# Nanobody mutations against a CutC homolog

The target is the copper homeostasis protein CutC homolog from Secundilactobacillus: MIKMPLIENATQLPELVGQAGLRHLLITDNLTNGGTTVSKGVMAESIRYAHENGASLDFVIRPRIGQAQYTDTELKIMEADILEAQQLGADGVVMSALGPDNTLDTDGLNNLIAAAGGMTLSFNHDLDTLTETDQTAALDWLAAAGFDRVLTTNFDHLSDRIKLAQDKGLSLVPISSSTSATETLVASAALNYVIEIQK

The starting nanobody, numbered sequentially along the chain: QVQLQESGGGLVQAGGSLRLSCAASAAISRFDLVGWYRQAPGKERAAAAAAFRDGTGNAADSVKGRFTISRDNAKNTVYLQMNSLKPEDTAVYYCAAINVLDPDDEYWGQGTQVTVSS

Computed backbone of the complex, before any changes:
Amino acid sequence: MIKMPLIENATQLPELVGQAGLRHLLITDNLTNGGTTVSKGVMAESIRYAHENGASLDFVIRPRIGQAQYTDTELKIMEADILEAQQLGADGVVMSALGPDNTLDTDGLNNLIAAAGGMTLSFNHDLDTLTETDQTAALDWLAAAGFDRVLTTNFDHLSDRIKLAQDKGLSLVPISSSTSATETLVASAALNYVIEIQK
Amino acid sequence: QVQLQESGGGLVQAGGSLRLSCAASAAISRFDLVGWYRQAPGKERAAAAAAFRDGTGNAADSVKGRFTISRDNAKNTVYLQMNSLKPEDTAVYYCAAINVLDPDDEYWGQGTQVTVSS
């Protein structure tokens, strides 16, 4: 089980890099509002620093706060940001794209996945807005599309949902803002990963 | 402000059983997780068992098969059934109620002593 800090831009990066067991971090901007894509300068310098010190970085790709139903222009912005992360040597990206009928935007996602190259793919917690039936179908698609992780802030039926994701070759990753909550999740669920928000 | 009050601790012989109760001053159904933590003398506090919002629960590997957590939402109470107690289970047991995305929405009880004699 791996704990992954989620941090706002690179401020805490020097402090967190090199702590025992902390080898994977996630970076975003606007953390208190749900997280948006950081600037190219943050990506470039944080990747350089992390890789020089034996850590990997995933970046949240989100062009604005709010729901994950994006326009064609917003999807092109995400594609460009993913290409930049890939070119700068990022280890992974966190992304979402939903259709207007509360399902996956599979056409949009295919373009974003293509831009990601070989980076690790995580689907953001926007999947939590789908119905239980639609979430099950979405997990099948995400696994077949090459996603590794699905993030969640919904803890209803968590153990069953973890097993369902694992059976499909995905890791369901809860997001926590509390060290005590993280310890409880680790002790009470069979997790591969947990994300802990650093503030 | 939510208050949690543990009860049911005490002295018990090895192999015995205890049931801890945690009464909450607010609806426990509003929390993502309710859990029991324990701190033995000279050791760090560690999680023992948790119950999720849907009433399902799990125990840590160190107590699996011996400890069972349950909720009674109607009574705003969480229980920890402890069976086959061992001297190493001796600790102060704390109840916690946590909303995982809000660090200011995390509440702790005062703790109840459990002592297991050989």

Every structure here, and every gain or loss in binding, is a computational estimate rather than a measurement.

## Arg53→Met and Val100→Asn

In the binder's CDR2, Arg53 forms a salt bridge with target Asp156. In CDR3, Val100 packs against target Phe155, Ser176 and Ala181, and its backbone hydrogen-bonds to Ser177. I'd call the pair a winner for predicted binding, and this design becomes the parent.

Met53 only grazes Asp156, but Asn100 hydrogen-bonds to Ser177 and the Ile175 backbone. Binder Leu33 and Phe52 gain contact with Phe155, while Asp54 and Leu101 lose packing. The added hydrogen bonds may outweigh the lost salt bridge, though neither mutation is tested alone.

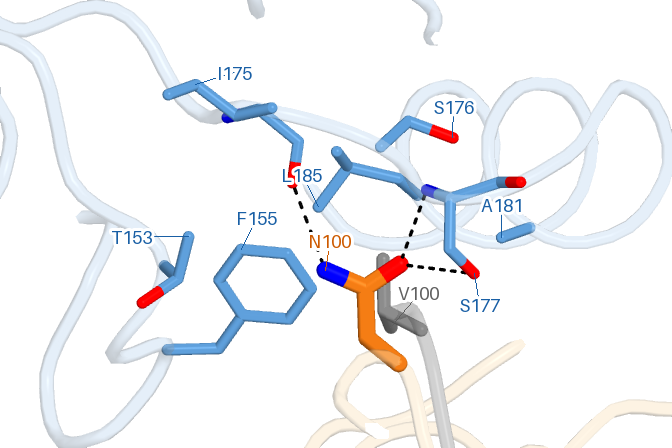
Val100→Asn near target Phe155, Ile175, Ser176 and Ser177, with the old side chain gray, the new one orange and target residues blue. Only one of the repeated predictions is pictured each time, with dashes for its possible hydrogen bonds; the text counts only contacts that most of the models share.

## Leu33→Ala and Leu101→Thr

Leu33 in CDR1 rests on target Phe155, Ala181, Thr184 and Leu185, while Leu101 in CDR3 just brushes Thr153. With both mutations introduced, predicted affinity falls sharply. No reliable binding pose emerges. I suspect the loss of Leu33's hydrophobic packing, but cannot separate the two changes.

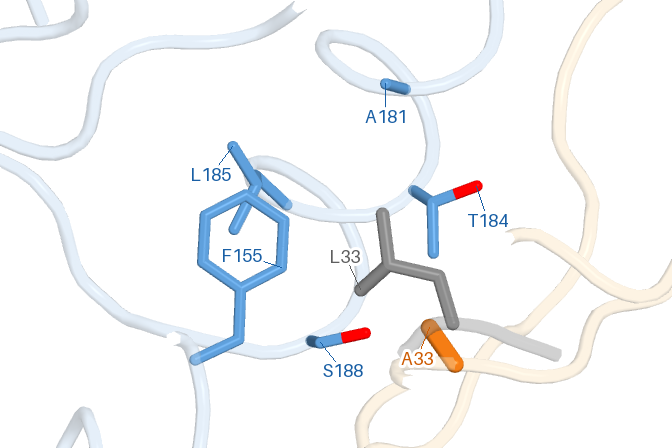
Leu33→Ala beside target Phe155, Ala181, Thr184 and Leu185.

## Asp32→Met

Asp32 in CDR1 makes only glancing contact with target Phe155. Here's the takeaway: predicted binding deteriorates. Met32 skims Thr153 and Phe155, and binder Asn100 trades a backbone hydrogen bond to Ser177 for packing. The methionine seems to bury too little surface to pay for that disturbance.

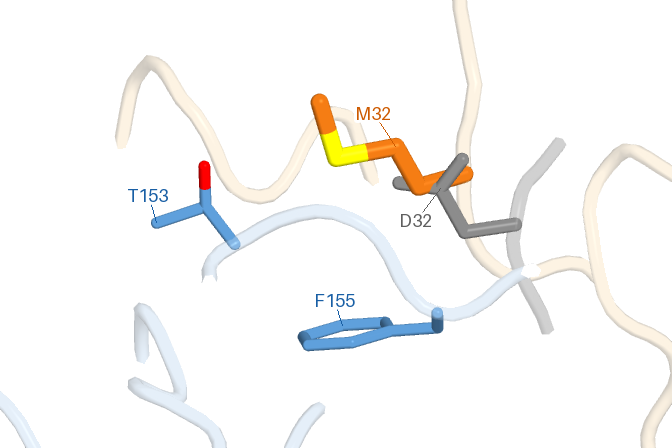
Asp32→Met beside target Thr153 and Phe155.

## Asp32→Ile and Gly57→Ser

Both binder residues are peripheral, Asp32 grazing target Phe155 and Gly57, in CDR2, grazing Ser188. I'd call this combination a heavy loser for predicted binding. The complex cannot be placed with confidence, and such light contacts do not tell us which mutation is responsible.

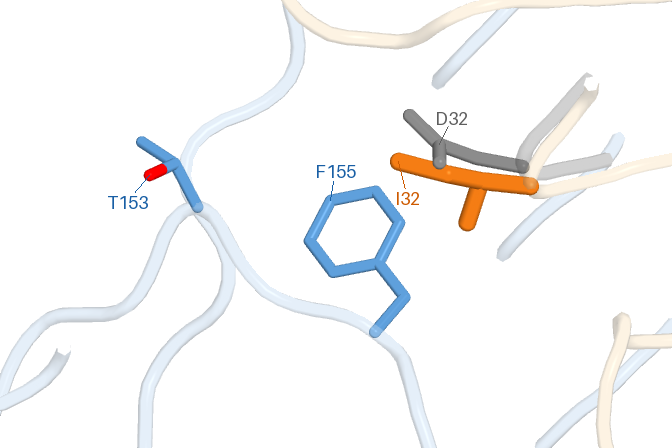
Asp32→Ile beside target Thr153 and Phe155.

## Ile98→Leu

Ile98 in CDR3 packs against Ser180 and Ala181 on a target helix. With leucine introduced, computed affinity drops steeply, and there is no dependable pose. The two side chains are isomers, so shape probably matters here: isoleucine branches closer to the backbone and may fit the helix better.

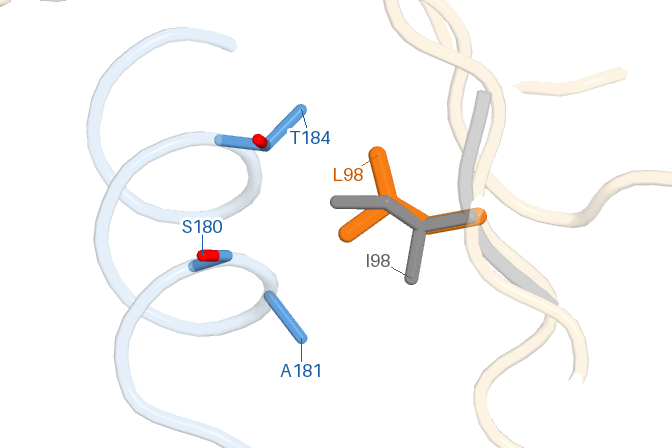
Ile98→Leu beside target Ser180, Ala181 and Thr184.

## Ala50→Met

Ala50 in CDR2 lies against Thr184, Ala187 and Ser188 of the same target helix. The takeaway for methionine is that predicted binding deteriorates badly. The model settles on no clear arrangement. A methyl group already reaches the helix, so a long side chain likely has nowhere to go.

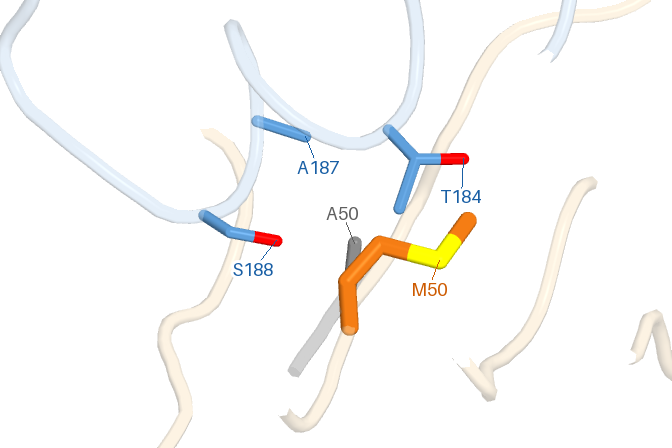
Ala50→Met facing target Thr184, Ala187 and Ser188.

## Asp54→His

Asp54 in CDR2 hydrogen-bonds to the backbone of target His157. I'd call histidine a major loss for predicted binding. There is no trustworthy pose to inspect, but a short carboxylate is a good acceptor for a backbone amide, and an imidazole may not reproduce that geometry.

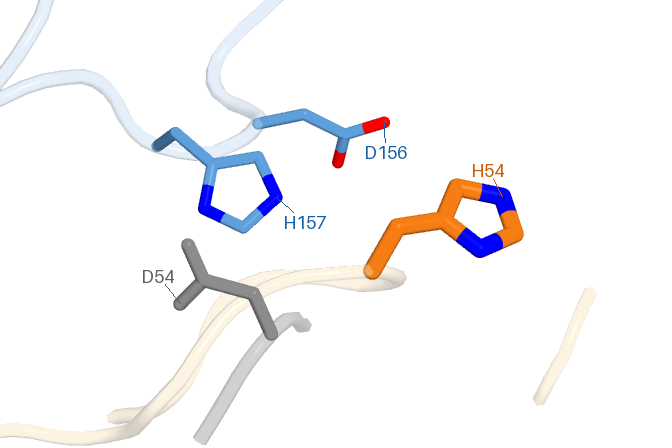
Asp54→His beside target Asp156 and His157.

## Ala50→Asp and Asn99→Ala

Ala50 packs on the target helix around Thr184, while Asn99 in CDR3 barely reaches Ser177. With these two introduced, predicted affinity falls a long way, and the pose becomes uncertain. Burying a charge against the helix could be costly, although removing Asn99 may also contribute.

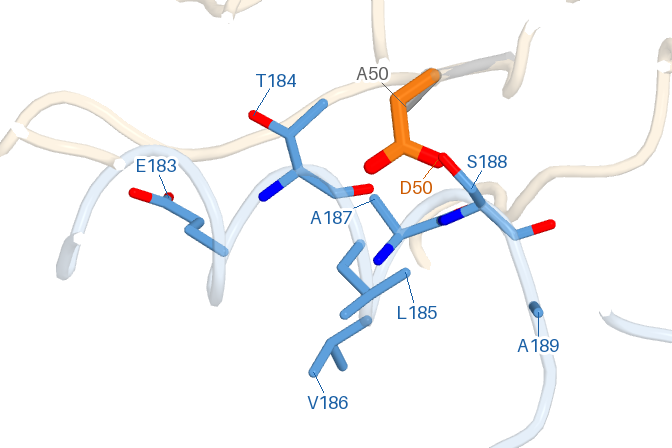
Ala50→Asp laid onto the parent's pose, near target Thr184, Ala187 and Ser188.

## Leu33→Thr

This time Leu33, which bridges target Phe155 and the helix at Ala181, Thr184 and Leu185, changes alone. The upshot is much weaker predicted binding, with no convincing pose. Threonine is shorter and more polar, so this result, like the earlier alanine design, suggests the patch needs leucine's hydrophobic reach.

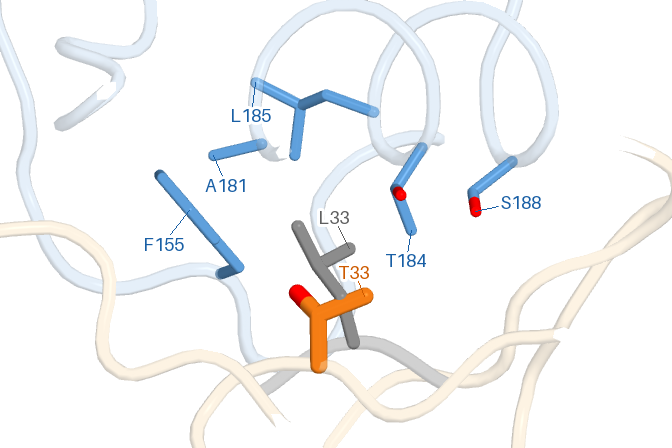
Leu33→Thr beside target Phe155, Ala181, Thr184 and Leu185.

## Gly57→Phe

Gly57 has no side chain and scarcely meets target Ser188. I'd call phenylalanine a big loser for modelled binding. No well-defined complex results. The ring may crowd the helix end or distort CDR2.

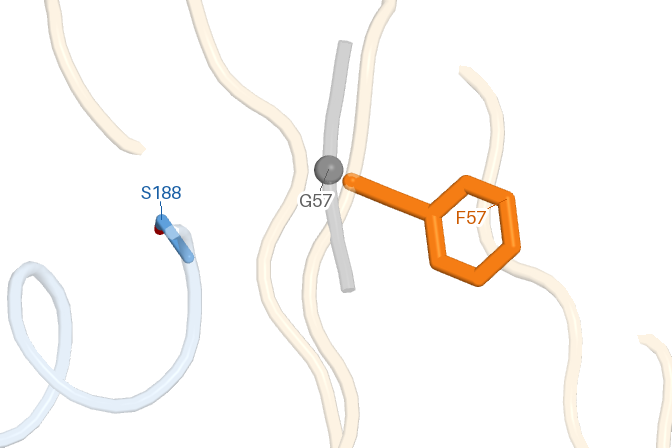
Gly57→Phe laid onto the parent's pose, near target Ser188.

## Phe52→Leu

Phe52 in CDR2 packs broadly against target Phe155, Leu158, Leu185, Ser188 and Ala189. With leucine introduced, predicted affinity rises, and this design becomes the parent. Leu52 packs only against Ser188 in this model, so the contacts do not explain the gain. Perhaps a smaller hydrophobic group lets the loop seat more comfortably.

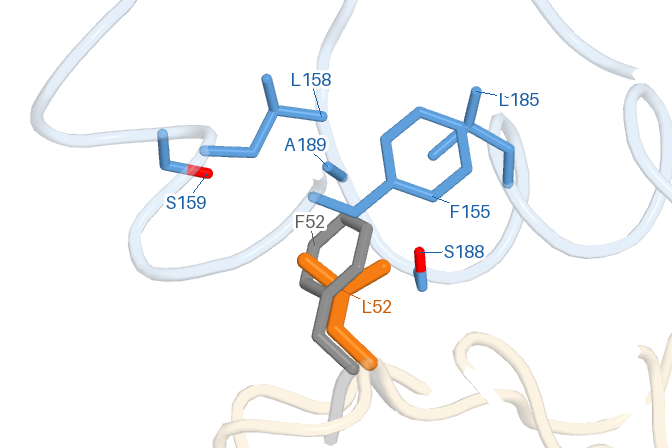
Phe52→Leu among target Phe155, Leu158, Leu185 and Ser188.

## Ala51→Gly and Asp54→Glu

In CDR2, Ala51 brushes target Ser188, and Asp54 bonds to the His157 backbone while sitting near the like-charged Asp156. Here's the takeaway: predicted binding deteriorates markedly.

Glu54 packs on Asp156 and His157, keeping the repulsion but losing the hydrogen bond. Gly51 still brushes Ser188, and binder Asn58 gains a bond to that residue's backbone. The lost bond at position 54 is a plausible cause, though glycine could also loosen the loop.

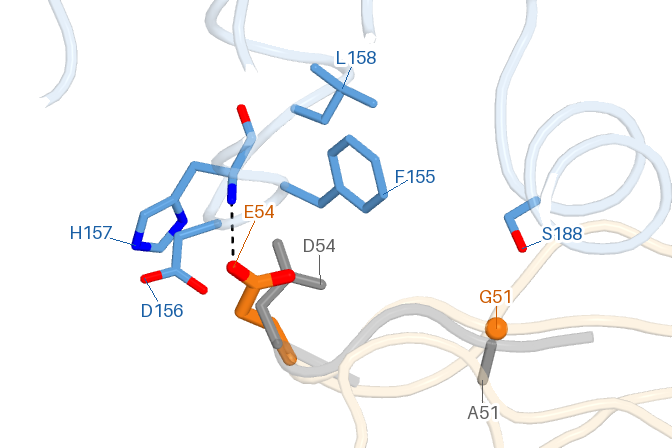
Asp54→Glu and Ala51→Gly near target Asp156, His157 and Ser188.

## Pro103→Leu

Pro103 in CDR3 lightly touches target Ser177 and Lys199. I'd call leucine a loser for predicted binding. Leu103 packs on both and makes a backbone hydrogen bond to Lys199, while binder Leu101 regains Thr153. Those additions do not account for the decline, which may reflect losing proline's restraint on the loop.

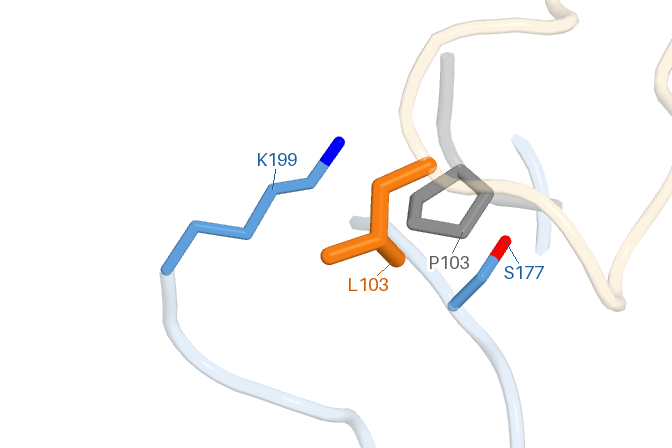
Pro103→Leu beside target Ser177 and Lys199.

## Ala50→Tyr

Ala50 still sits close against target Thr184, Ala187 and Ser188. With tyrosine introduced, expected affinity plunges, and no credible pose is found. As with methionine, the simplest reading is too much bulk for a tight space.

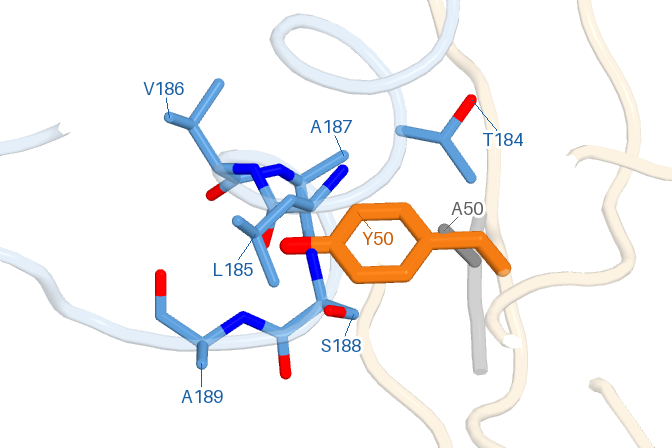
Ala50→Tyr laid onto the parent's pose, near target Thr184, Ala187 and Ser188.

## Ala50→Ser and Asp54→Glu

These mutations alter Ala50's contact with the target helix and Asp54's bond to the His157 backbone. The takeaway is far poorer predicted binding, without a reliable pose. Glu54 appeared in another losing design, so I cannot tell whether serine itself is tolerated at position 50.

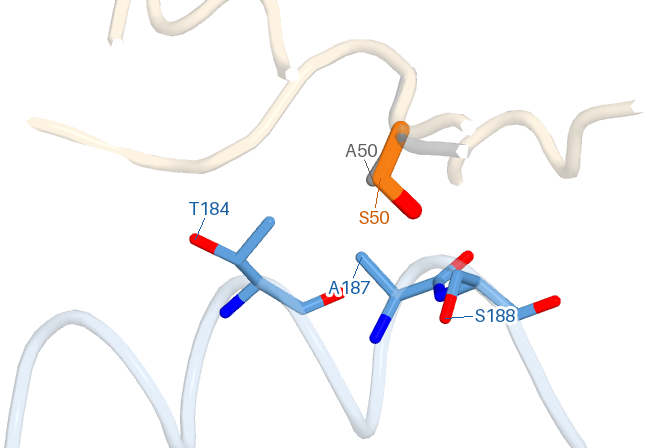
Ala50→Ser laid onto the parent's pose, near target Thr184, Ala187 and Ser188.

## Gly57→Ser

Gly57, at the fringe of target Ser188, now changes to serine alone. I'd call this a big winner for predicted binding, and it becomes the parent. Ser57 still only grazes Ser188, so no new contact explains it. A small side chain may steady CDR2 without phenylalanine's bulk. The earlier loss with Ser57 now points toward Ile32, although that design also still had Phe52.

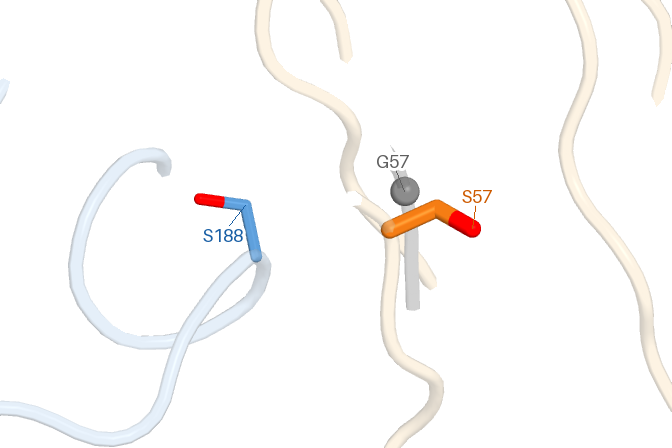
Gly57→Ser near target Ser188.

## Asn99→Tyr

Asn99 in CDR3 makes marginal contact with target Ser177. With tyrosine introduced, predicted affinity falls. Tyr99 finds no lasting contact with the target, though binder Leu101 picks up Thr153. Asparagine may help shape the loop that presents Asn100.

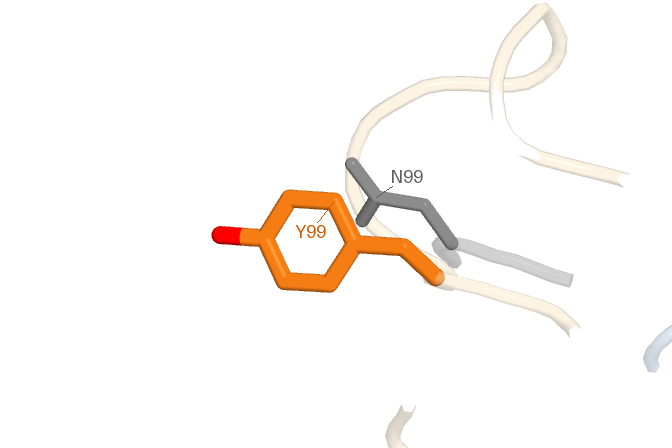
Asn99→Tyr, with no target residue close enough to be drawn.

## Leu52→Ser

In the current parent, Leu52 packs against target Leu158 and Ser188. Here's the takeaway: predicted binding deteriorates severely. Ser52 loses Leu158 and hardly touches Ser188. Given the phenylalanine result, this position seems to suit a medium-sized hydrophobic side chain.

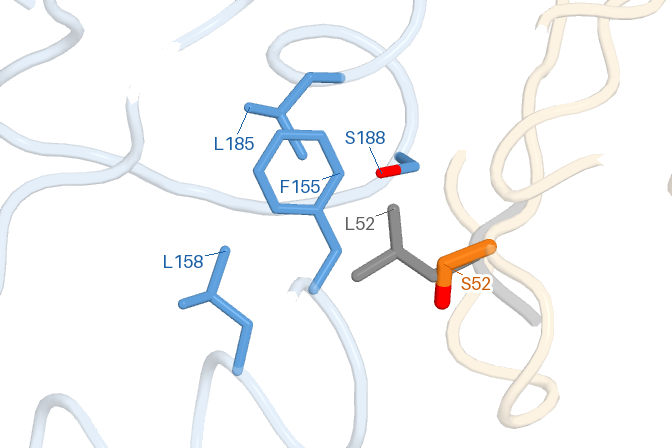
Leu52→Ser among target Phe155, Leu158, Leu185 and Ser188.

## The final design and what the target wants

The best design carries Phe52→Leu, Arg53→Met, Gly57→Ser and Val100→Asn: QVQLQESGGGLVQAGGSLRLSCAASAAISRFDLVGWYRQAPGKERAAAAAALMDGTSNAADSVKGRFTISRDNAKNTVYLQMNSLKPEDTAVYYCAAINNLDPDDEYWGQGTQVTVSS

It is predicted to bind far better than the starting nanobody, with a confidently modelled interface.

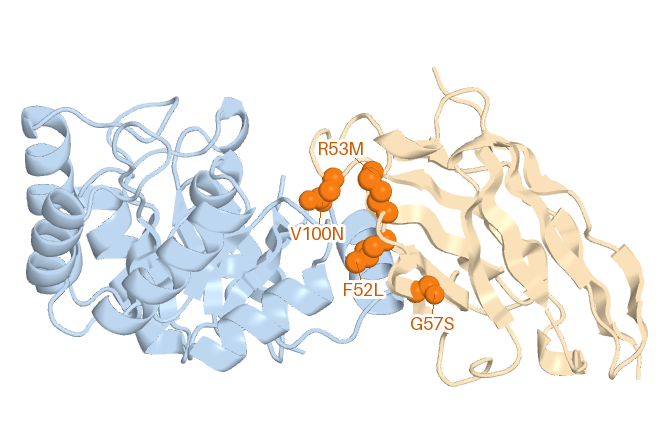
The whole final complex, with the target pale blue, the binder pale orange and the mutated side chains as orange spheres.

The predictions favor a close, mostly hydrophobic fit along the target helix from Ser180 to Ser188. On the binder, that means Leu33 bridging to Phe155, Ile98 against Ser180 and Ala181, a small Ala50, and Leu52 reaching Leu158. Binder Asn58 also packs on Ser188, and neighboring position 57 does best with serine.

Around that core, the models favor well-placed polar groups: binder Asn100 bonding to target Ile175 and Ser177, and Asp54 bonding to the His157 and Leu158 backbone despite nearby Asp156. Binder Tyr37 bonds to Thr184, and Glu106 to Ser178 and Ser180, though neither binder residue is varied here.

The predictions argue against bulk at binder positions 50 and 57, small polar residues at 33 and 52, and replacing Asp54 or Ile98. They also favor leaving Asp32, Asn99 and Pro103 in place, since larger substitutes fare worse even when they touch more of the target.